Nanobody design against a DUF1858 domain-containing protein

The surface this nanobody covers is a patch of helices and a short loop, mixing hydrophobic and charged side chains, on a DUF1858 domain-containing protein from Bacillota.

Target sequence: MDQIIIASNTSVYELVNKYPQILEIMVDLGFKDIVKPGILQTMGKVMTLEKGAKMKKIAWEEIVNKFEAKGFSIV

Starting nanobody: QVQLQESGGGLVQPGGSLRLSCIASGRTFSLYVMGWFRQVPGKERTFVSGILGSRDITYYVNSVKGRFTISRDRAKNTVYLQMNSLKPEDTAVYYCAAEDIRLMRLYWGQGTQVTVSS

All structures and binding effects here come from computer prediction, not laboratory tests. Residues are numbered sequentially along each chain, without an antibody numbering scheme. Each variant changes the working design, initially the starting nanobody, and replaces it only if predicted to be better.

What verdict would you give Asp100Arg/Ile101Leu/Arg102Lys? Unfavourable; predicted binding goes down. In CDR3, Ile101 lies against the target's Val16, Pro20 and Leu40, and the backbones of 101 and 102 hydrogen-bond to its Asn17. Asp100 has no steady contact, but arginine reverses its charge. The variant cannot be placed reliably, leaving the cause open.

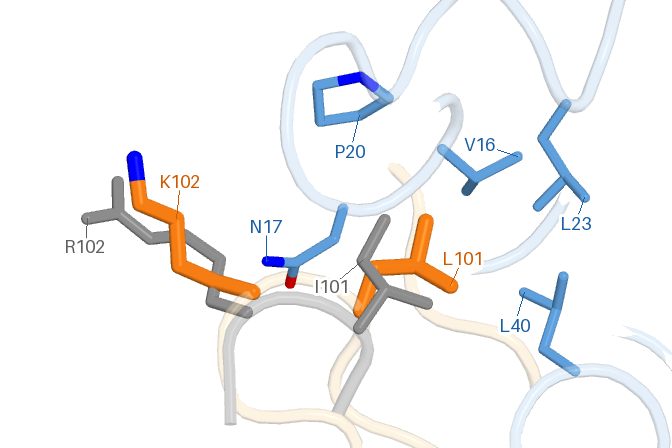
Ile101Leu and Arg102Lys near the target's Val16, Asn17, Pro20 and Leu40, with old side chains gray, new ones orange and target residues blue. Dashes in these pictures mark polar contacts in a single prediction; the text goes by what most predictions agree on, which may be fewer bonds.

Would Ser54Leu/Ile57Met/Asp100Arg be a stronger or a weaker candidate? Weaker, the prediction suggests. In CDR2, Ser54 hydrogen-bonds to the target's Glu24 and Ile57 meets its Val27. No dependable pose emerges, though Asp100Arg, common to both setbacks, is a suspect.

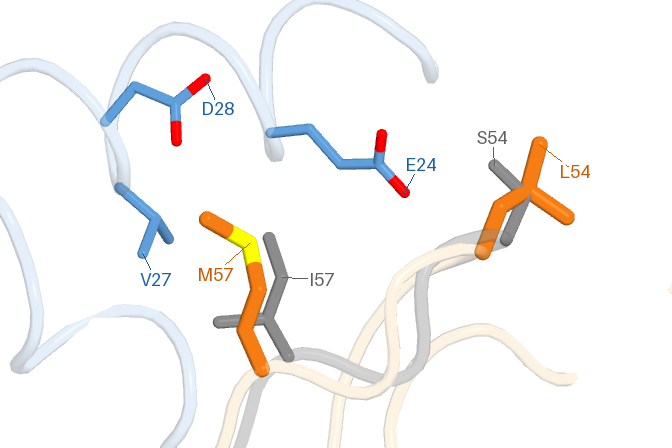
Ser54Leu and Ile57Met beside the target's Glu24, Val27 and Asp28.

Assume Val33Ala/Leu52Val were introduced. Is binding predicted to drop? Yes, sharply. Val33 in CDR1 rests on the target's Pro37, while Leu52 in CDR2 reaches its Leu23, Val27 and Val35. Shortening both may remove hydrophobic support, but the variant's placement is uncertain.

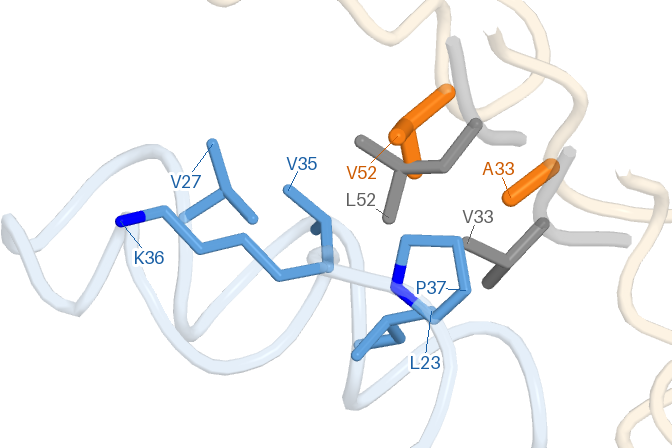
Val33Ala and Leu52Val near the target's Leu23, Val27, Val35 and Pro37.

Would Tyr32Met/Arg55Lys/Ala97Trp be a step backward? Yes, predicted binding worsens. The binder's Tyr32 hydrogen-bonds to the target's Glu24, and Arg55 forms salt bridges with that glutamate and Asp28. Methionine lacks the hydroxyl, lysine offers fewer bonding geometries, and tryptophan may crowd the target's Pro37, which Ala97 touches. Without a trustworthy pose, these remain guesses.

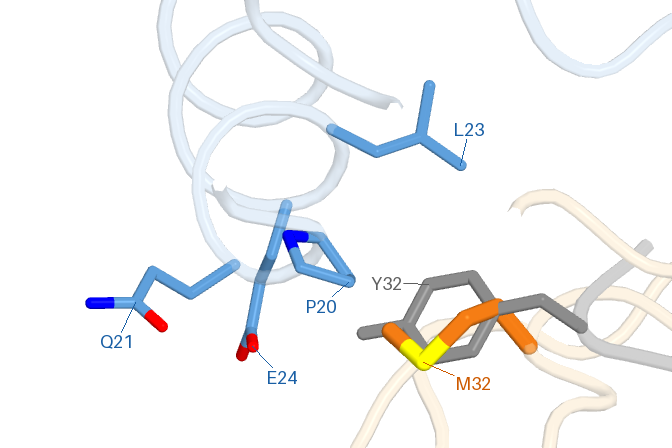
Tyr32Met beside the target's Pro20, Leu23 and Glu24.

How would you judge Ile51Lys/Ile57Tyr/Met104Phe? Unfavourable; expected binding falls. The binder's Ile51 only grazes the target, Ile57 meets target Val27, and Met104 lies against target Tyr13 and Leu40. Rigid rings may fit poorly, or lysine may disturb the nanobody's fold; the binding mode is unresolved.

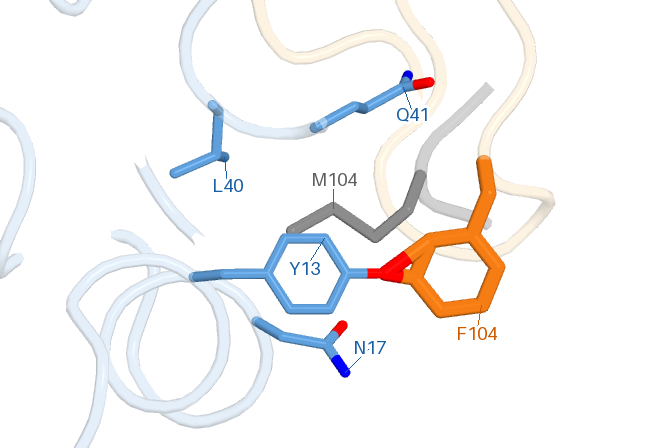
Met104Phe near the target's Tyr13, Leu40 and Gln41.

Is Ile101Val/Leu103Val/Leu106Gly a stronger or a weaker candidate? Weaker, as modelled, with no settled pose. All three changes shrink CDR3 side chains. Leu103 has no steady contact, but trimming Ile101 and stripping Leu106 from the target's Pro37 and Gly38 plausibly costs hydrophobic contact.

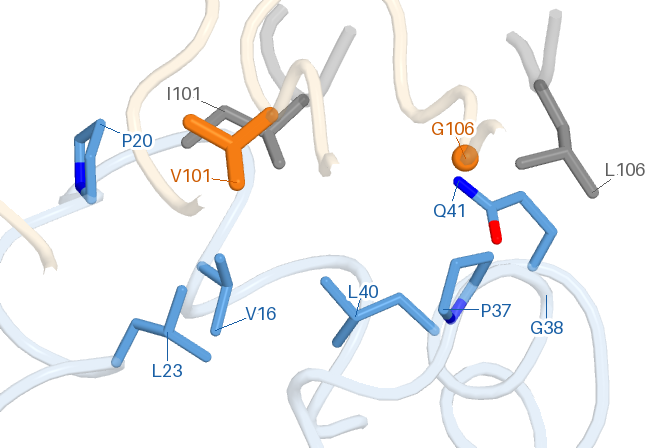
Ile101Val and Leu106Gly near the target's Val16, Pro20, Pro37 and Gly38.

Suppose Tyr59Arg/Arg105His/Leu106Lys were made. Is binding predicted to drop? Yes, it is. The binder's Tyr59 leans on the target's Lys32 and Val35, Leu106 covers its Pro37, and Arg105 only brushes its Gln41. Positive charges may suit neither the lysine nor the proline, although no reliable pose supports this.

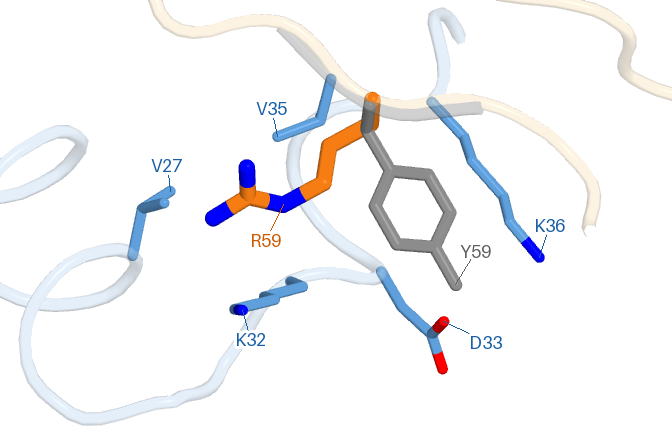
Tyr59Arg, laid onto the earlier design's pose, near the target's Lys32, Asp33, Val35 and Lys36.

Would Tyr59His/Ile101Leu/Met104Ala be a step backward? No, a predicted step forward, and this becomes the working design. His59 keeps tyrosine's contacts and adds the target's Lys36. Leu101 retains target Val16 and Pro20, Ala104 retains target Tyr13, and both release target Leu40. Elsewhere, the binder's Val33 gains target Val35 and its Glu99 gains target Gly38, while its Tyr32 loses target Glu24. A closer fit around the target's loop may explain the gain, which no single change can claim.

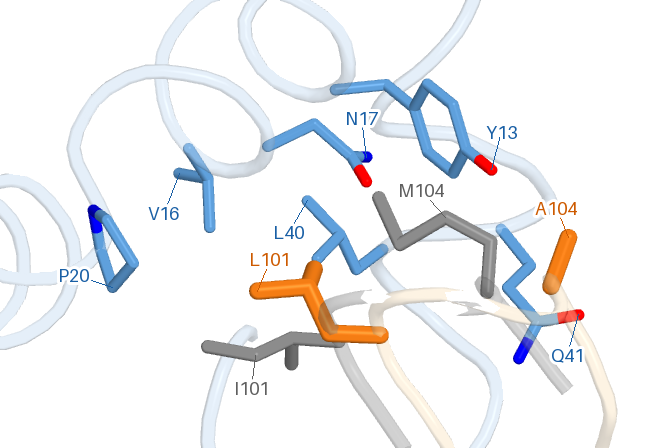
Ile101Leu and Met104Ala near the target's Tyr13, Val16, Pro20 and Leu40.

What verdict would you give Val33Ala/Glu99Asp/Leu106Gln? Very unfavourable; predicted binding plunges. All three original residues touch the target's Pro37, and Glu99 also hydrogen-bonds to its Gly38 and Gln41. Shorter or more polar replacements probably weaken this cluster, though the variant finds no convincing position.

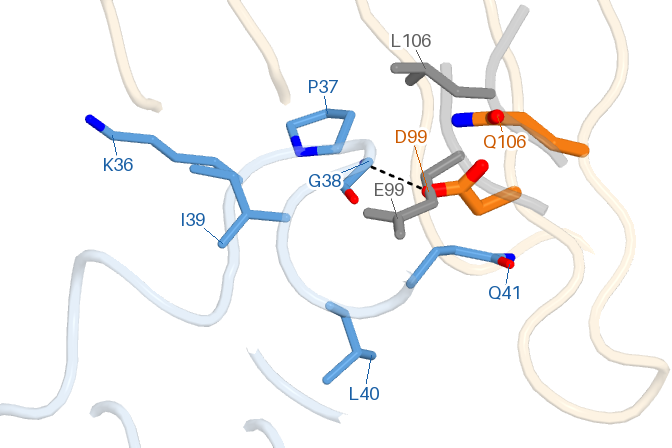
Glu99Asp and Leu106Gln around the target's Pro37, Gly38 and Gln41.

Would Arg55Ala/Ala104Ser make a stronger or a weaker candidate? Much weaker, by prediction. Alanine cannot supply Arg55's salt bridges to the target's Glu24 and Asp28, and serine puts a hydroxyl where Ala104 meets its Tyr13. The lost charge seems the likelier cause, but the changes are not separated and the pose is doubtful.

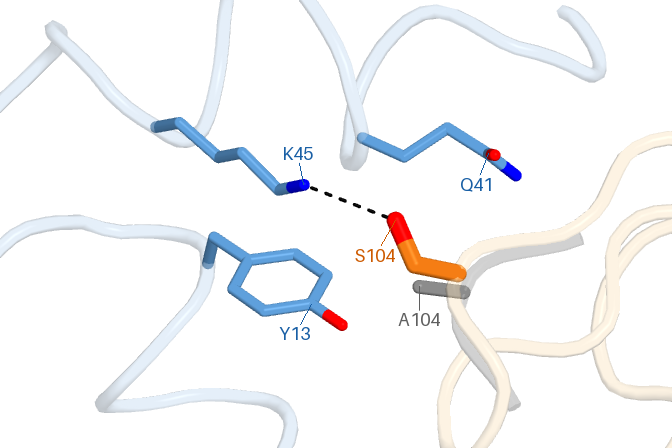
Ala104Ser near the target's Tyr13, Gln41 and Lys45.

Assume Ile51Val/Glu99Ser were introduced. Is binding predicted to drop? Yes, steeply, with no reliable placement. The binder's Ile51 hardly meets the target, so suspicion falls on position 99. Serine, like aspartate, is probably too short to reproduce glutamate's hydrogen bonds to the target's Gly38 and Gln41.

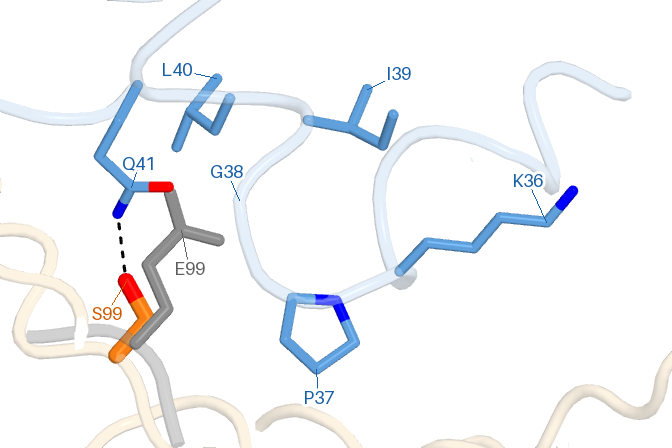
Glu99Ser beside the target's Pro37, Gly38 and Gln41.

Would Ser54Leu/Ile57Met set the binder back? No, it is a predicted advance and becomes the working design. Leu54 gives up serine's side-chain hydrogen bond to the target's Glu24 but keeps the backbone one, and the binder's Arg55 adds its own. Flexible Met57 extends along the target's helix from Glu24 and Val27 to Asp28, perhaps improving the fit. This pair fared worse alongside Asp100Arg, which further implicates that change, although the working design then was different.

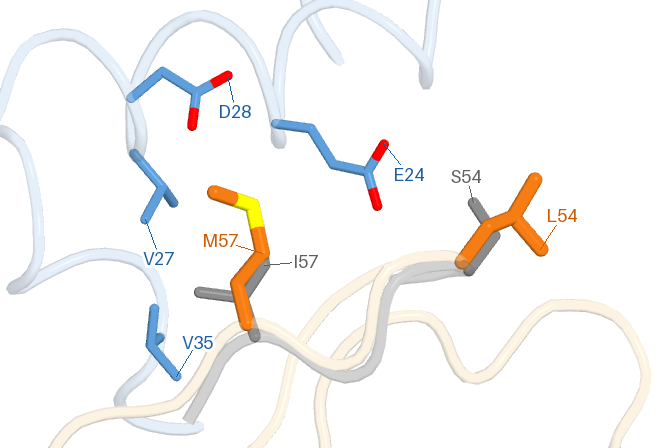
Ser54Leu and Ile57Met against the target's Glu24, Val27 and Asp28.

How would you judge Tyr32Ile/Leu52Gly/Arg102Lys? Favourable; predicted binding rises, making this the working design. Ile32 keeps the target's Leu23 but releases its Pro20, and Gly52 gives up nearly all of leucine's hydrophobic contacts. Lys102 hydrogen-bonds to the side chain and backbone of the target's Asn17, which arginine only grazed. The binder's His59 also gains a hydrogen bond to target Asp33. Removing bulk may let these polar contacts form, but the three changes share the credit.

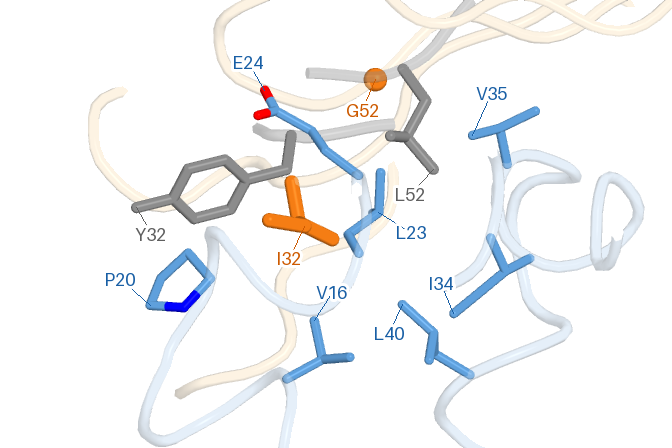
Tyr32Ile and Leu52Gly near the target's Pro20, Leu23, Ile34 and Val35.

Is Met34Glu/Arg105Phe a stronger or a weaker candidate? Neither; it is predicted to be about equivalent, so the working design stays. Binder position 34 remains marginal to the interface, and 105 bonds to the target's Gln41 through its backbone, which phenylalanine preserves. New nonpolar contacts elsewhere may offset Lys102's lost bonds to target Asn17.

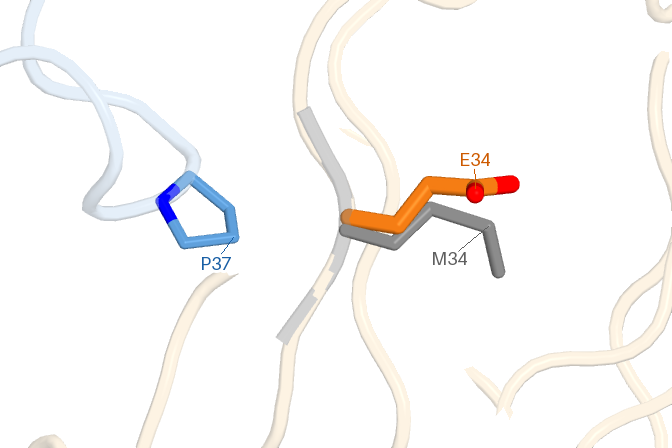
Met34Glu near the target's Pro37.

Suppose Val33Ala/Gly52Val/Arg105Phe were made. Is binding predicted to drop? Yes, greatly, and the pose becomes unreliable. Alanine shortens the side chain touching the target's Val35 and Pro37, while valine adds bulk near its Leu23. Phe105 was tolerated in the preceding variant, whereas every variant carrying Val33Ala fares far worse, though that change is never tested alone.

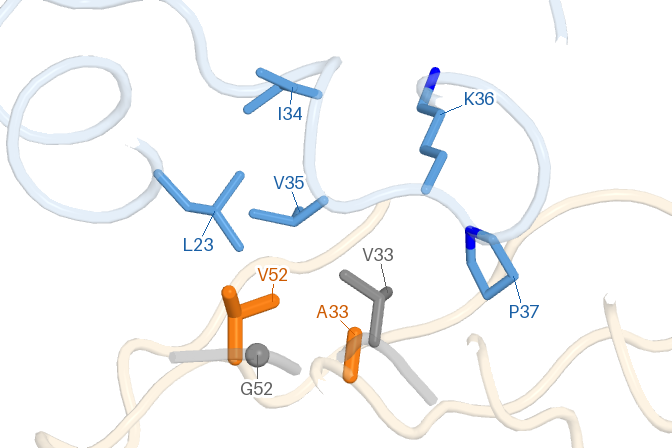
Val33Ala and Gly52Val near the target's Leu23, Val35 and Pro37.

Would Met34Glu/Gly52Val be a step backward? Yes, modelled binding worsens. Glu34 remains peripheral, and Val52 now presses against the target's Leu23 and Val35, yet the binder loses the hydrogen bonds from His59 to target Asp33 and from Lys102 to the side chain of target Asn17. Since Glu34 was tolerated earlier, valine is the likelier cause, perhaps by shifting how the binder sits.

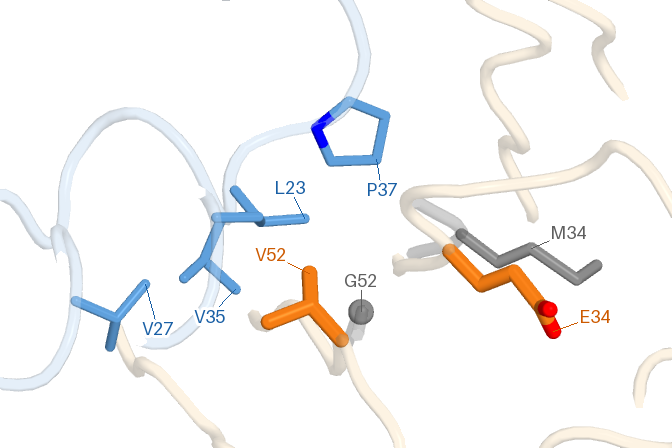
Met34Glu and Gly52Val near the target's Leu23, Val35 and Pro37.

What verdict would you give Ile32Tyr/Gly52Leu/Leu101Val? Unfavourable; predicted binding declines. Tyr32 regains the target's Pro20 and Leu52 spreads over its Leu23, Val27, Ile34 and Val35, but the shorter Val101 loses target Tyr13. The side-chain bonds of the binder's His59 and Lys102 to target Asp33 and Asn17 again disappear. More contact at position 52 evidently need not mean a better design.

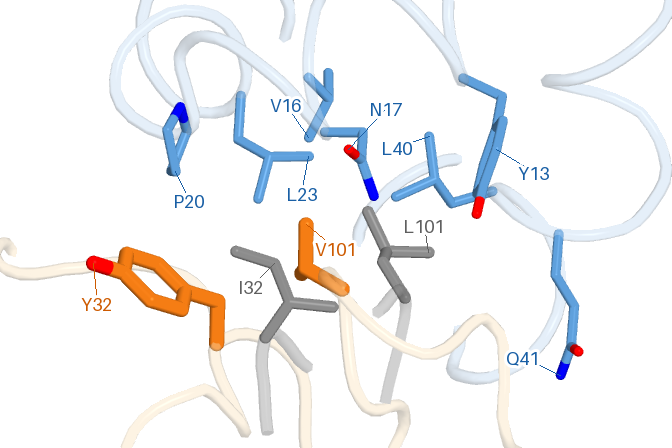
Ile32Tyr and Leu101Val near the target's Tyr13, Val16, Pro20 and Leu23.

The best design overall carries Tyr32Ile/Leu52Gly/Ser54Leu/Ile57Met/Tyr59His/Ile101Leu/Arg102Lys/Met104Ala. It is predicted to bind far better than the starting nanobody, with a confidently modelled interface.

Final nanobody: QVQLQESGGGLVQPGGSLRLSCIASGRTFSLIVMGWFRQVPGKERTFVSGIGGLRDMTHYVNSVKGRFTISRDRAKNTVYLQMNSLKPEDTAVYYCAAEDLKLARLYWGQGTQVTVSS

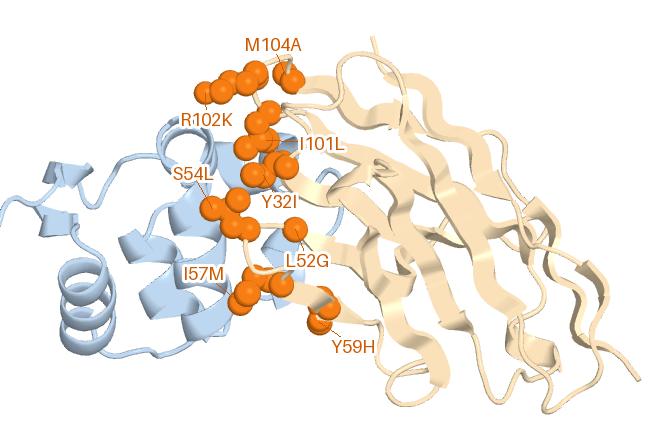
The final complex, with the target pale blue, the binder pale orange and side chains that differ from the start as orange spheres.

The predictions favour nonpolar cover for the target's Pro37, supplied by the binder's Val33, Phe37, Ala97 and Leu106, with the long, acidic Glu99 bonding to target Gly38 and Gln41. The target's Glu24 and Asp28 suit arginine at binder position 55, flanked by Leu54 and a flexible Met57. Leucine at 101 fits against target Tyr13, Val16 and Leu40, while the polar His59 and Lys102 reach target Asp33 and Asn17. In this setting, the favoured design has glycine at 52, isoleucine at 32 and alanine at 104.

The predictions disfavour variants that shorten the binder's Val33 or Glu99, replace Arg55 or Leu106, put arginine at 100, or refill position 52 once it is glycine. Because these changes were always tried in combination, each warning remains an inference.